Designing a minibinder for a Brassica FBD domain

An exposed strand edge beside a hydrophobic surface poses a double chemical problem. Its backbone groups need hydrogen-bond partners to replace water, while the neighboring nonpolar side chains need a complementary shape to cover them. Our target, an FBD domain-containing protein from Brassica, offers such a site to a 65-residue minibinder. All structures and binding outcomes here are computer predictions, not measurements.

The target sequence is: MPIFGDVTKLVVGITNITTLHLSADSLETFHFCCESMPVFNNLLNLSIESDKEKGWQVMPILLKSCPSLHTFEIKGLVHRETNKCGDACACIPGKHKEGVEEVCCLLTCQVKVLEISDYIGSSQELKQMRHFLGKLKCLESLEVSVDADNNDNSELLRDNLMTIPRISLKCNIQFI

The starting binder is: MTLEEVVKLLEEFVKENGSEAYHPSPDDVLTVYLYKPGVDGVLEFRLSGENVNEITIILRRRRRR

Backbone model:
């Protein structure tokens, strides 16, 4: 059930902006309330917030709709895992539970900078990070920040992250 | 986006989604609050000169605990 009515006119009306920030509820609203995603030809910076009770179902179509996207910021990798998460999410790839492979949306994504905040190094987050680093072939920079207030194991987090293979050989990983 | 385009967008969005309250913000940000039963919404339009190039959309359910 959509929280708002049809938000298509709002989404179409903002397609020429360069920076867009979406809360976790807004991300879900775009998925449920906007069936026909327009193309954001000028969008360079996309920022989303995640919530463990909100899904990433919109991510494949949203990323495909941002052909010029340069910087992708994710405030928290933990999201609600569903059997409809789509192939931007590592938890359940697409529709191929029966072994049929499809081209992942991340393989066509031209993002050069990935910024991840609120990273705690959980197995879900590492699995998602492996998915990103294994598919984003244009990536030049991965910037990770941890919640320093509640976490003093940052060296372990860095070591685990640095072991992940990167399809983009030029990708630099920084903890910030 | 020009400010005129923002005004037209807001008029259409309010027509479709219910009441709004506009609050001028300090420094180059136009903030629009949306109120309807069970939902709160905030749209922030960051002005750069005479244009808006950055938008923040925050929607959330009200009365959830």

At the outset, the binder's fourth strand pairs with the target backbone from Thr18 to Ser23. The binder's first helix lies against the target's Lys9, Leu10 and Gly13, and several binder side chains gather around the target's loop residue Phe4. Each variant is built on the best design so far and compared with it.

I57F+L59Y is predicted to leave binding about unchanged. Both positions lie on the pairing strand. Phe57 keeps the backbone pairing and reaches the target's Leu10 and Ile14, while Tyr59 gives up the contact Leu59 made with the target's Phe4. Gain and loss may cancel, and the starting design stays.

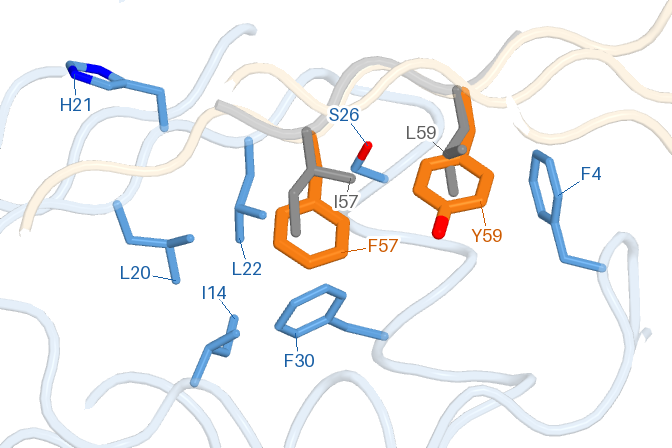
I57F+L59Y near target Phe4, Ile14, Leu20, Leu22 and Phe30, with old side chains gray, new ones orange and target residues blue. These views use one predicted model apiece and draw its polar contacts as dashes; a bond that most other predictions lack is treated as absent in the text.

The substitutions V39P+I57L loosen the binder's predicted hold. Originally, the binder's loop residue Val39 touches target Ile3 and Phe4, and Ile57 rests against target Leu20, Leu22, Ser26 and Phe30. The variant cannot be placed reliably on the target, so its contacts offer no explanation. It is set aside.

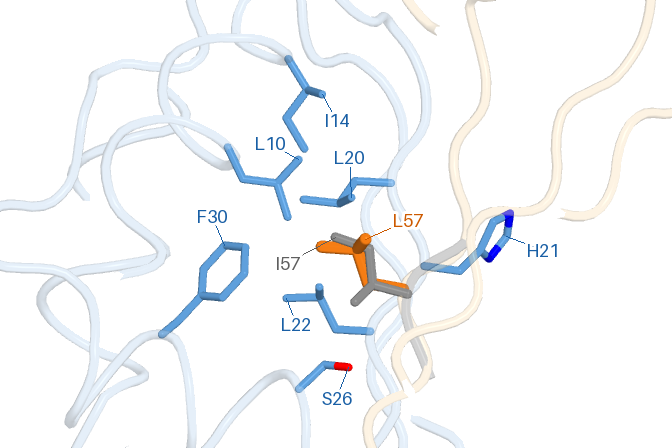
I57L with target Leu20, Leu22, Ser26 and Phe30.

With E16Q+N17V applied, binding is expected to be maintained. In the binder's helix, Gln16 trades a salt bridge to target Lys9 for a hydrogen bond to the backbone of target Asp6, and Val17 touches target Phe4 as Asn17 did. The salt bridge seems replaceable in this combination, but neither substitution is kept.

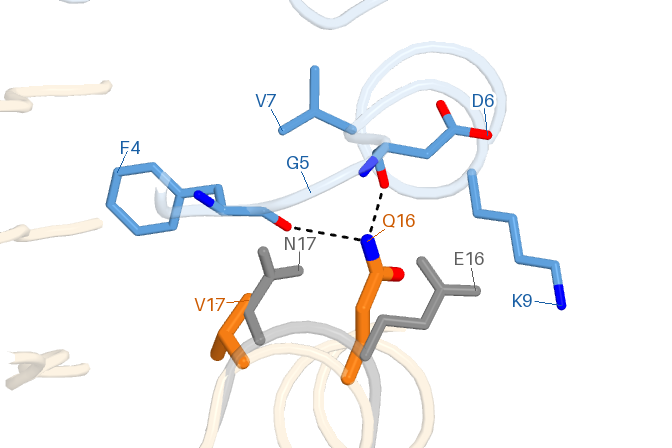
E16Q+N17V with target Phe4, Asp6 and Lys9.

The predicted affinity of the L34V+L43M variant comes out ahead. On the binder's second strand, the smaller Val34 still touches target Phe4. On the third, Met43 reaches target Leu10, where Leu43 had no consistent contact. Methionine's flexible, unbranched chain may fit this nonpolar surface more easily, although Ile57 loses contact with target Leu20 and neither substitution is tested alone. Both are carried forward.

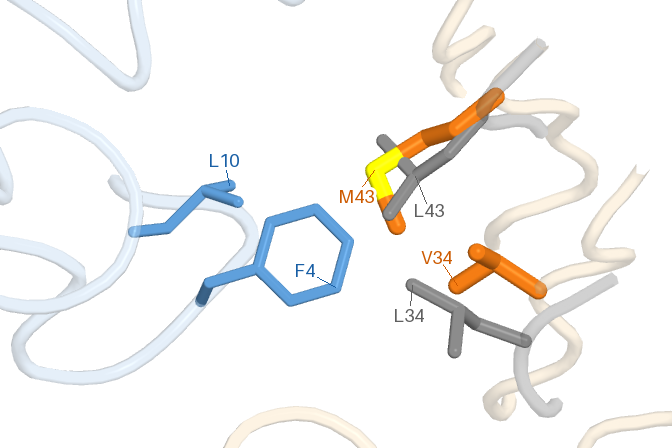
L34V+L43M with target Phe4 and Leu10.

The V42E variant is predicted to bind worse. Val42, on the binder's third strand, has no stable target contact, and Glu42 only grazes target Phe4. Elsewhere some nonpolar contacts form, while the binder's Met1 leaves target Ile17 and its Arg61 loses a backbone hydrogen bond to target Asp25. The contacts give no clear cause, though glutamate favors strands less than valine does. Val42 stays.

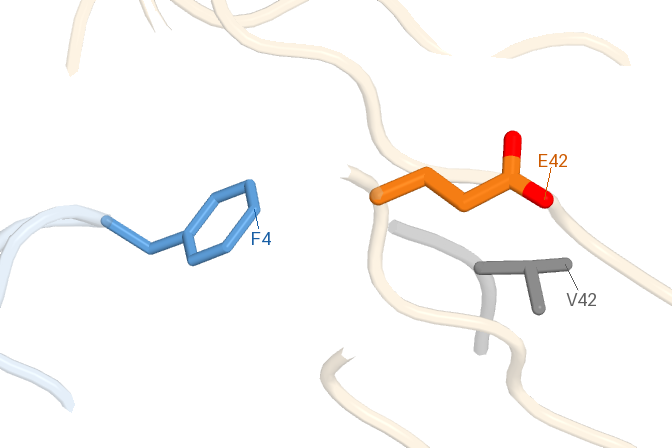
V42E beside target Phe4, with the old binder laid onto the new pose.

V34W+R60N is predicted to make a poorer binder. Despite its size, Trp34 makes only marginal contact with target Phe4, which Val34 had rested against. On the pairing strand, neutral Asn60 loses the salt bridge from Arg60 to target Glu49 and merely brushes target Asp25. Either loss could matter, and the pair is dropped.

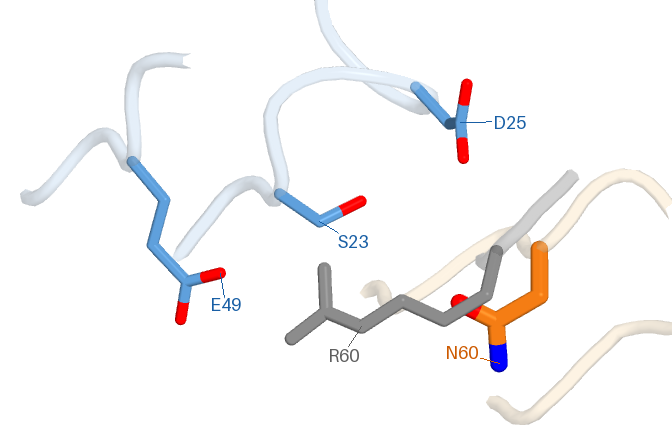
R60N with target Ser23, Asp25 and Glu49.

The substitution S19L tightens the predicted hold. Ser19, in a binder loop, makes no lasting target contact, whereas Leu19 lies against target Phe4. Nearby, the binder's Phe13 gains target Val7, and its Asn17 now touches target Gly5 and hydrogen-bonds to the backbone of Asp6, though a few contacts elsewhere lapse. This single substitution suggests that covering the aromatic ring with a nonpolar side chain pays, perhaps also by settling the adjoining helix. Leu19 joins the best design so far.

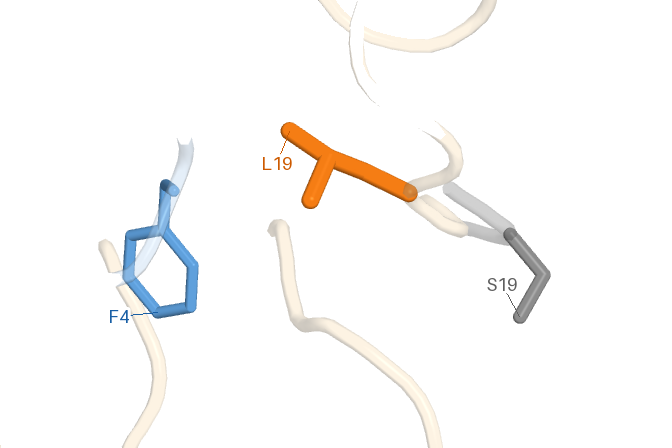
S19L beside target Phe4, with the old binder laid onto the new pose.

With N17L+N53F applied, modelled binding is much reduced. Leu17 still touches target Phe4 but loses Gly5, and its side chain cannot hydrogen-bond to the Asp6 backbone. Phe53, in the loop entering the pairing strand, retains the backbone pairing with target Thr18 and Thr19 but loses Asn53's additional hydrogen bonds to Thr18. Replacing polar groups with hydrocarbon at both sites may leave target partners unsatisfied. Neither change is kept.

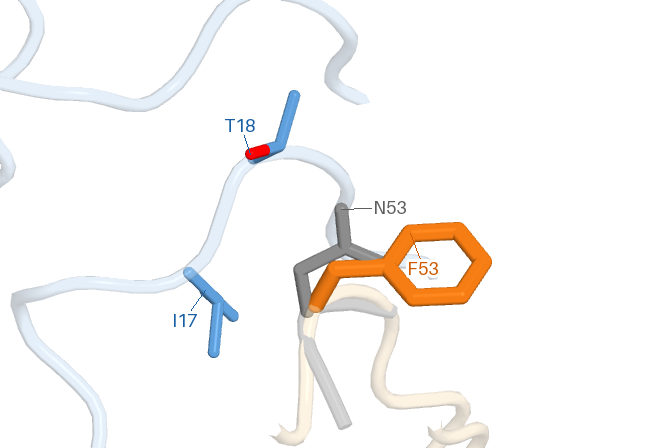
N53F with target Ile17 and Thr18.

The N17D+L59R variant comes out behind in predicted affinity. Asp17 loses the contacts with target Phe4 and Asp6 and scarcely reaches Gly5. A carboxylate cannot donate a hydrogen bond as an amide can, and it may be repelled by Asp6. Arg59 gains a salt bridge to target Glu28 and a contact with target Met1, but gives up Phe4 and a backbone hydrogen bond to Ser26. The new ion pair apparently does not offset the losses, and the variant is discarded.

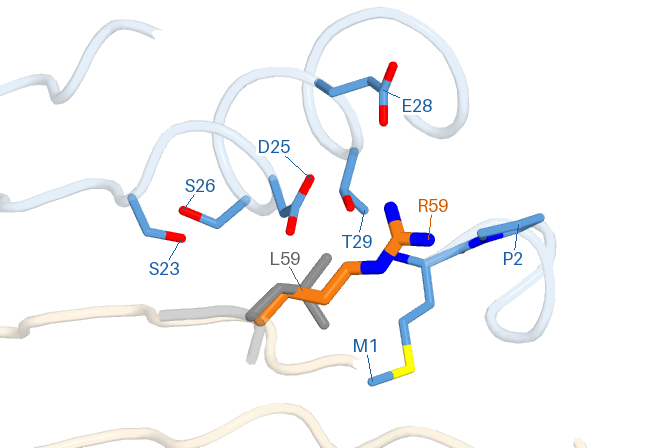
L59R with target Met1, Ser23, Asp25, Ser26 and Glu28.

The G41R+N53T variant is expected to bind better. Gly41, on the binder's third strand, hardly meets target Phe4, while Arg41 lies against it. Arginine suits an aromatic neighbor because it offers both a hydrocarbon stem and a flat cationic tip. Thr53 preserves the backbone hydrogen bonds to target Thr18 and Thr19 but loses Asn53's side-chain bond to Thr18, so that bond appears dispensable. The credit cannot be divided, and both substitutions are carried forward.

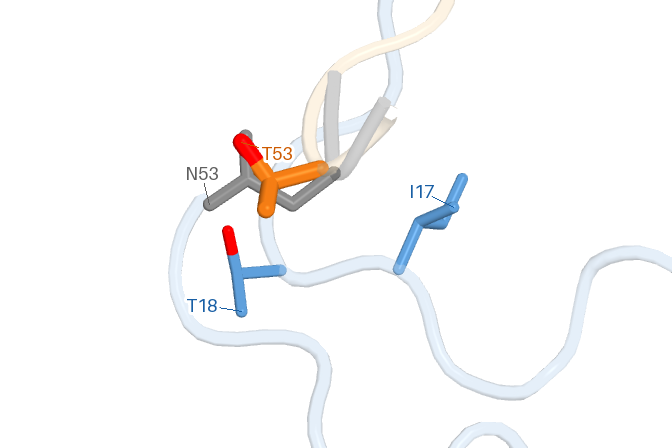
N53T with target Ile17 and Thr18.

Against the best design so far, L9F+I57M is predicted to weaken binding. In the binder's helix, Leu9 touches target Leu10 and Gly13, but Phe9 retains only Gly13. Met57 reproduces Ile57's backbone bonds and its contacts with target Leu22, Ser26 and Phe30. The lost Leu10 contact is the visible difference, though methionine's flexibility could also carry a cost. Leu9 and Ile57 remain.

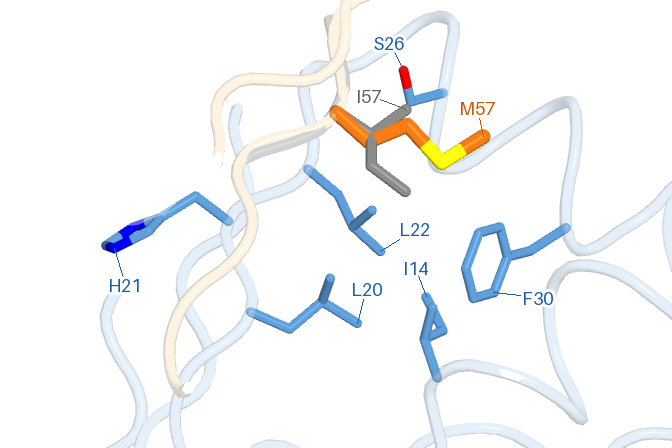
I57M with target Leu20, Leu22, Ser26 and Phe30.

The substitution I55L makes the predicted hold far looser. On the pairing strand, Leu55 keeps Ile55's contacts with target Ile14 and Ile17 and its backbone bonds to Thr19 and His21, and even adds Leu20. The contacts therefore do not explain the result. Isoleucine branches at the beta carbon, which favors an extended backbone, and its isomer may support the strand or fill the space less well. Ile55 is retained.

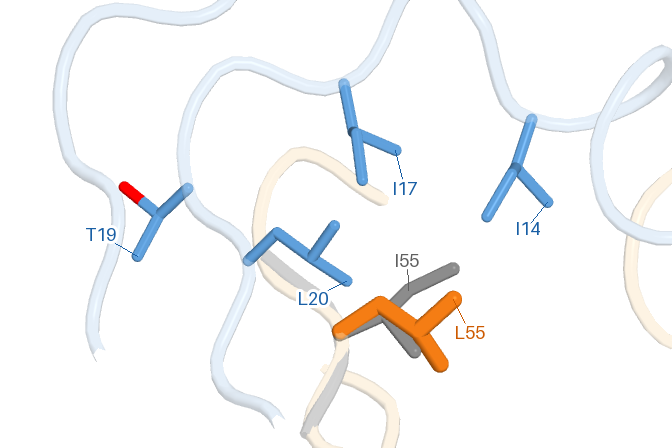
I55L with target Ile14, Ile17, Thr19 and Leu20.

With L59S applied, binding is expected to hold steady. Ser59 gives up Leu59's side-chain contacts with target Phe4 and Ser26, keeps Asp25, and adds a backbone hydrogen bond to Ser26 alongside the one to Ser23. The binder's Arg41 also reaches target Ile3. A large hydrophobic group seems unnecessary here, but with no predicted gain, Leu59 stays.

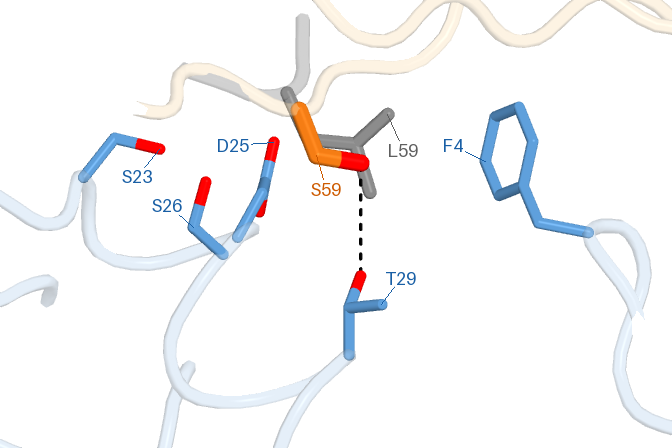
L59S with target Phe4, Ser23, Asp25 and Ser26.

V39P+I57L, now made on the improved background, comes out far behind in predicted affinity. Pro39 loses Val39's contact with target Ile3, and the binder's Leu19 no longer covers target Phe4. Leu57 retains all of Ile57's partners. Proline may reshape the binder's loop and disturb the packing around Phe4, but a contribution from Leu57 cannot be excluded. The pair is again set aside.

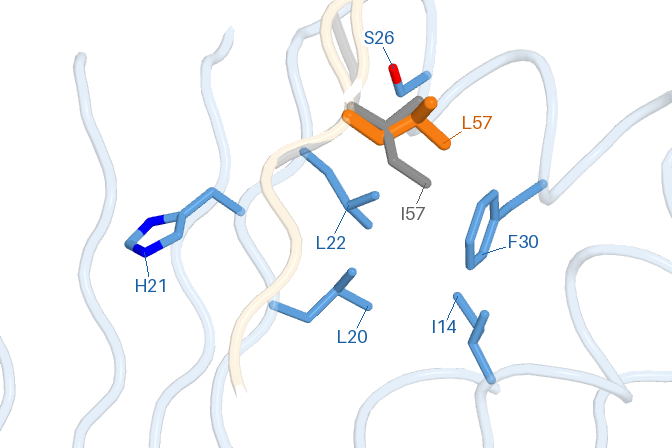
I57L with target His21, Leu22, Ser26 and Phe30.

The L59V variant is predicted to bind better. Val59 keeps Leu59's contacts with target Phe4, Asp25 and Ser26 and adds the backbone hydrogen bond to Ser26, while the binder's Arg41 gains target Ile3. Serine made those same gains but lost Phe4, a contact that tyrosine and arginine also gave up. Valine seems small enough to let the strand settle yet nonpolar enough to cover the ring. It is kept.

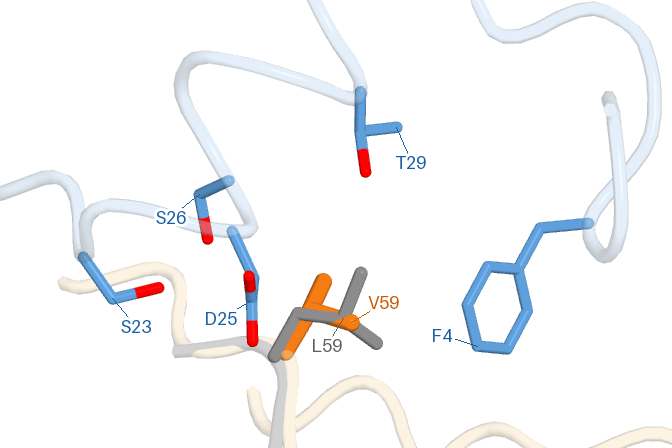
L59V with target Phe4, Ser23, Asp25 and Ser26.

The best design overall carries S19L+L34V+G41R+L43M+N53T+L59V. It is predicted to bind far better than the start, with a confidently modelled interface in which Met43 now meets target Phe4 and Val34 has no steady contact.

Its sequence is: MTLEEVVKLLEEFVKENGLEAYHPSPDDVLTVYVYKPGVDRVMEFRLSGENVTEITIIVRRRRRR

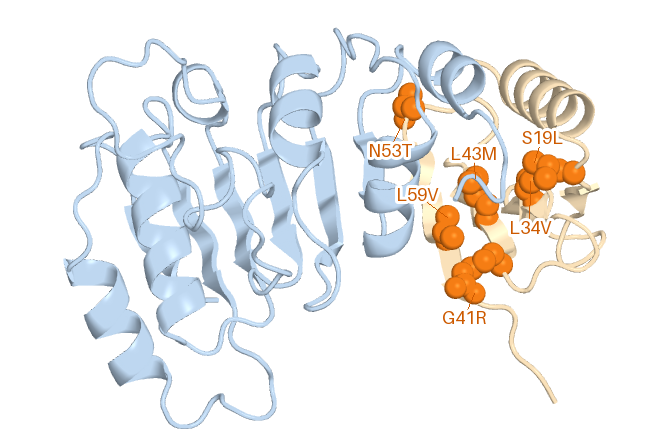
The final complex, with the target pale blue, the binder pale orange and the side chains that differ from the start as orange spheres.

For this target, the predictions favor a binder whose residues 53 to 59 follow the exposed backbone from Thr18 toward Ser26, with beta-branched side chains on the buried face. Ile55 covers target Ile14 and Ile17, Ile57 covers Leu20, Leu22 and Phe30, and a compact Val59 reaches Phe4. Position 53 accommodates a small polar residue such as threonine.

The predictions also favor enclosing target Ile3 and Phe4 with aliphatic surface, supplied by the binder's Leu19, Val39, Met43 and Arg41. On the binder's helix, Leu9 and Phe13 cover target Leu10, and Asn17 offers a neutral amide to the Asp6 backbone.

The clearest things to avoid are leucine at binder position 55 and glutamate at 42, each predicted to weaken binding on its own. Proline at 39, bulky aromatics at 9, 34 or 53, and leucine or aspartate at 17 are also suspect, though each appears only alongside another substitution. In these models, side-chain shape and backbone pairing seem to matter more than added bulk.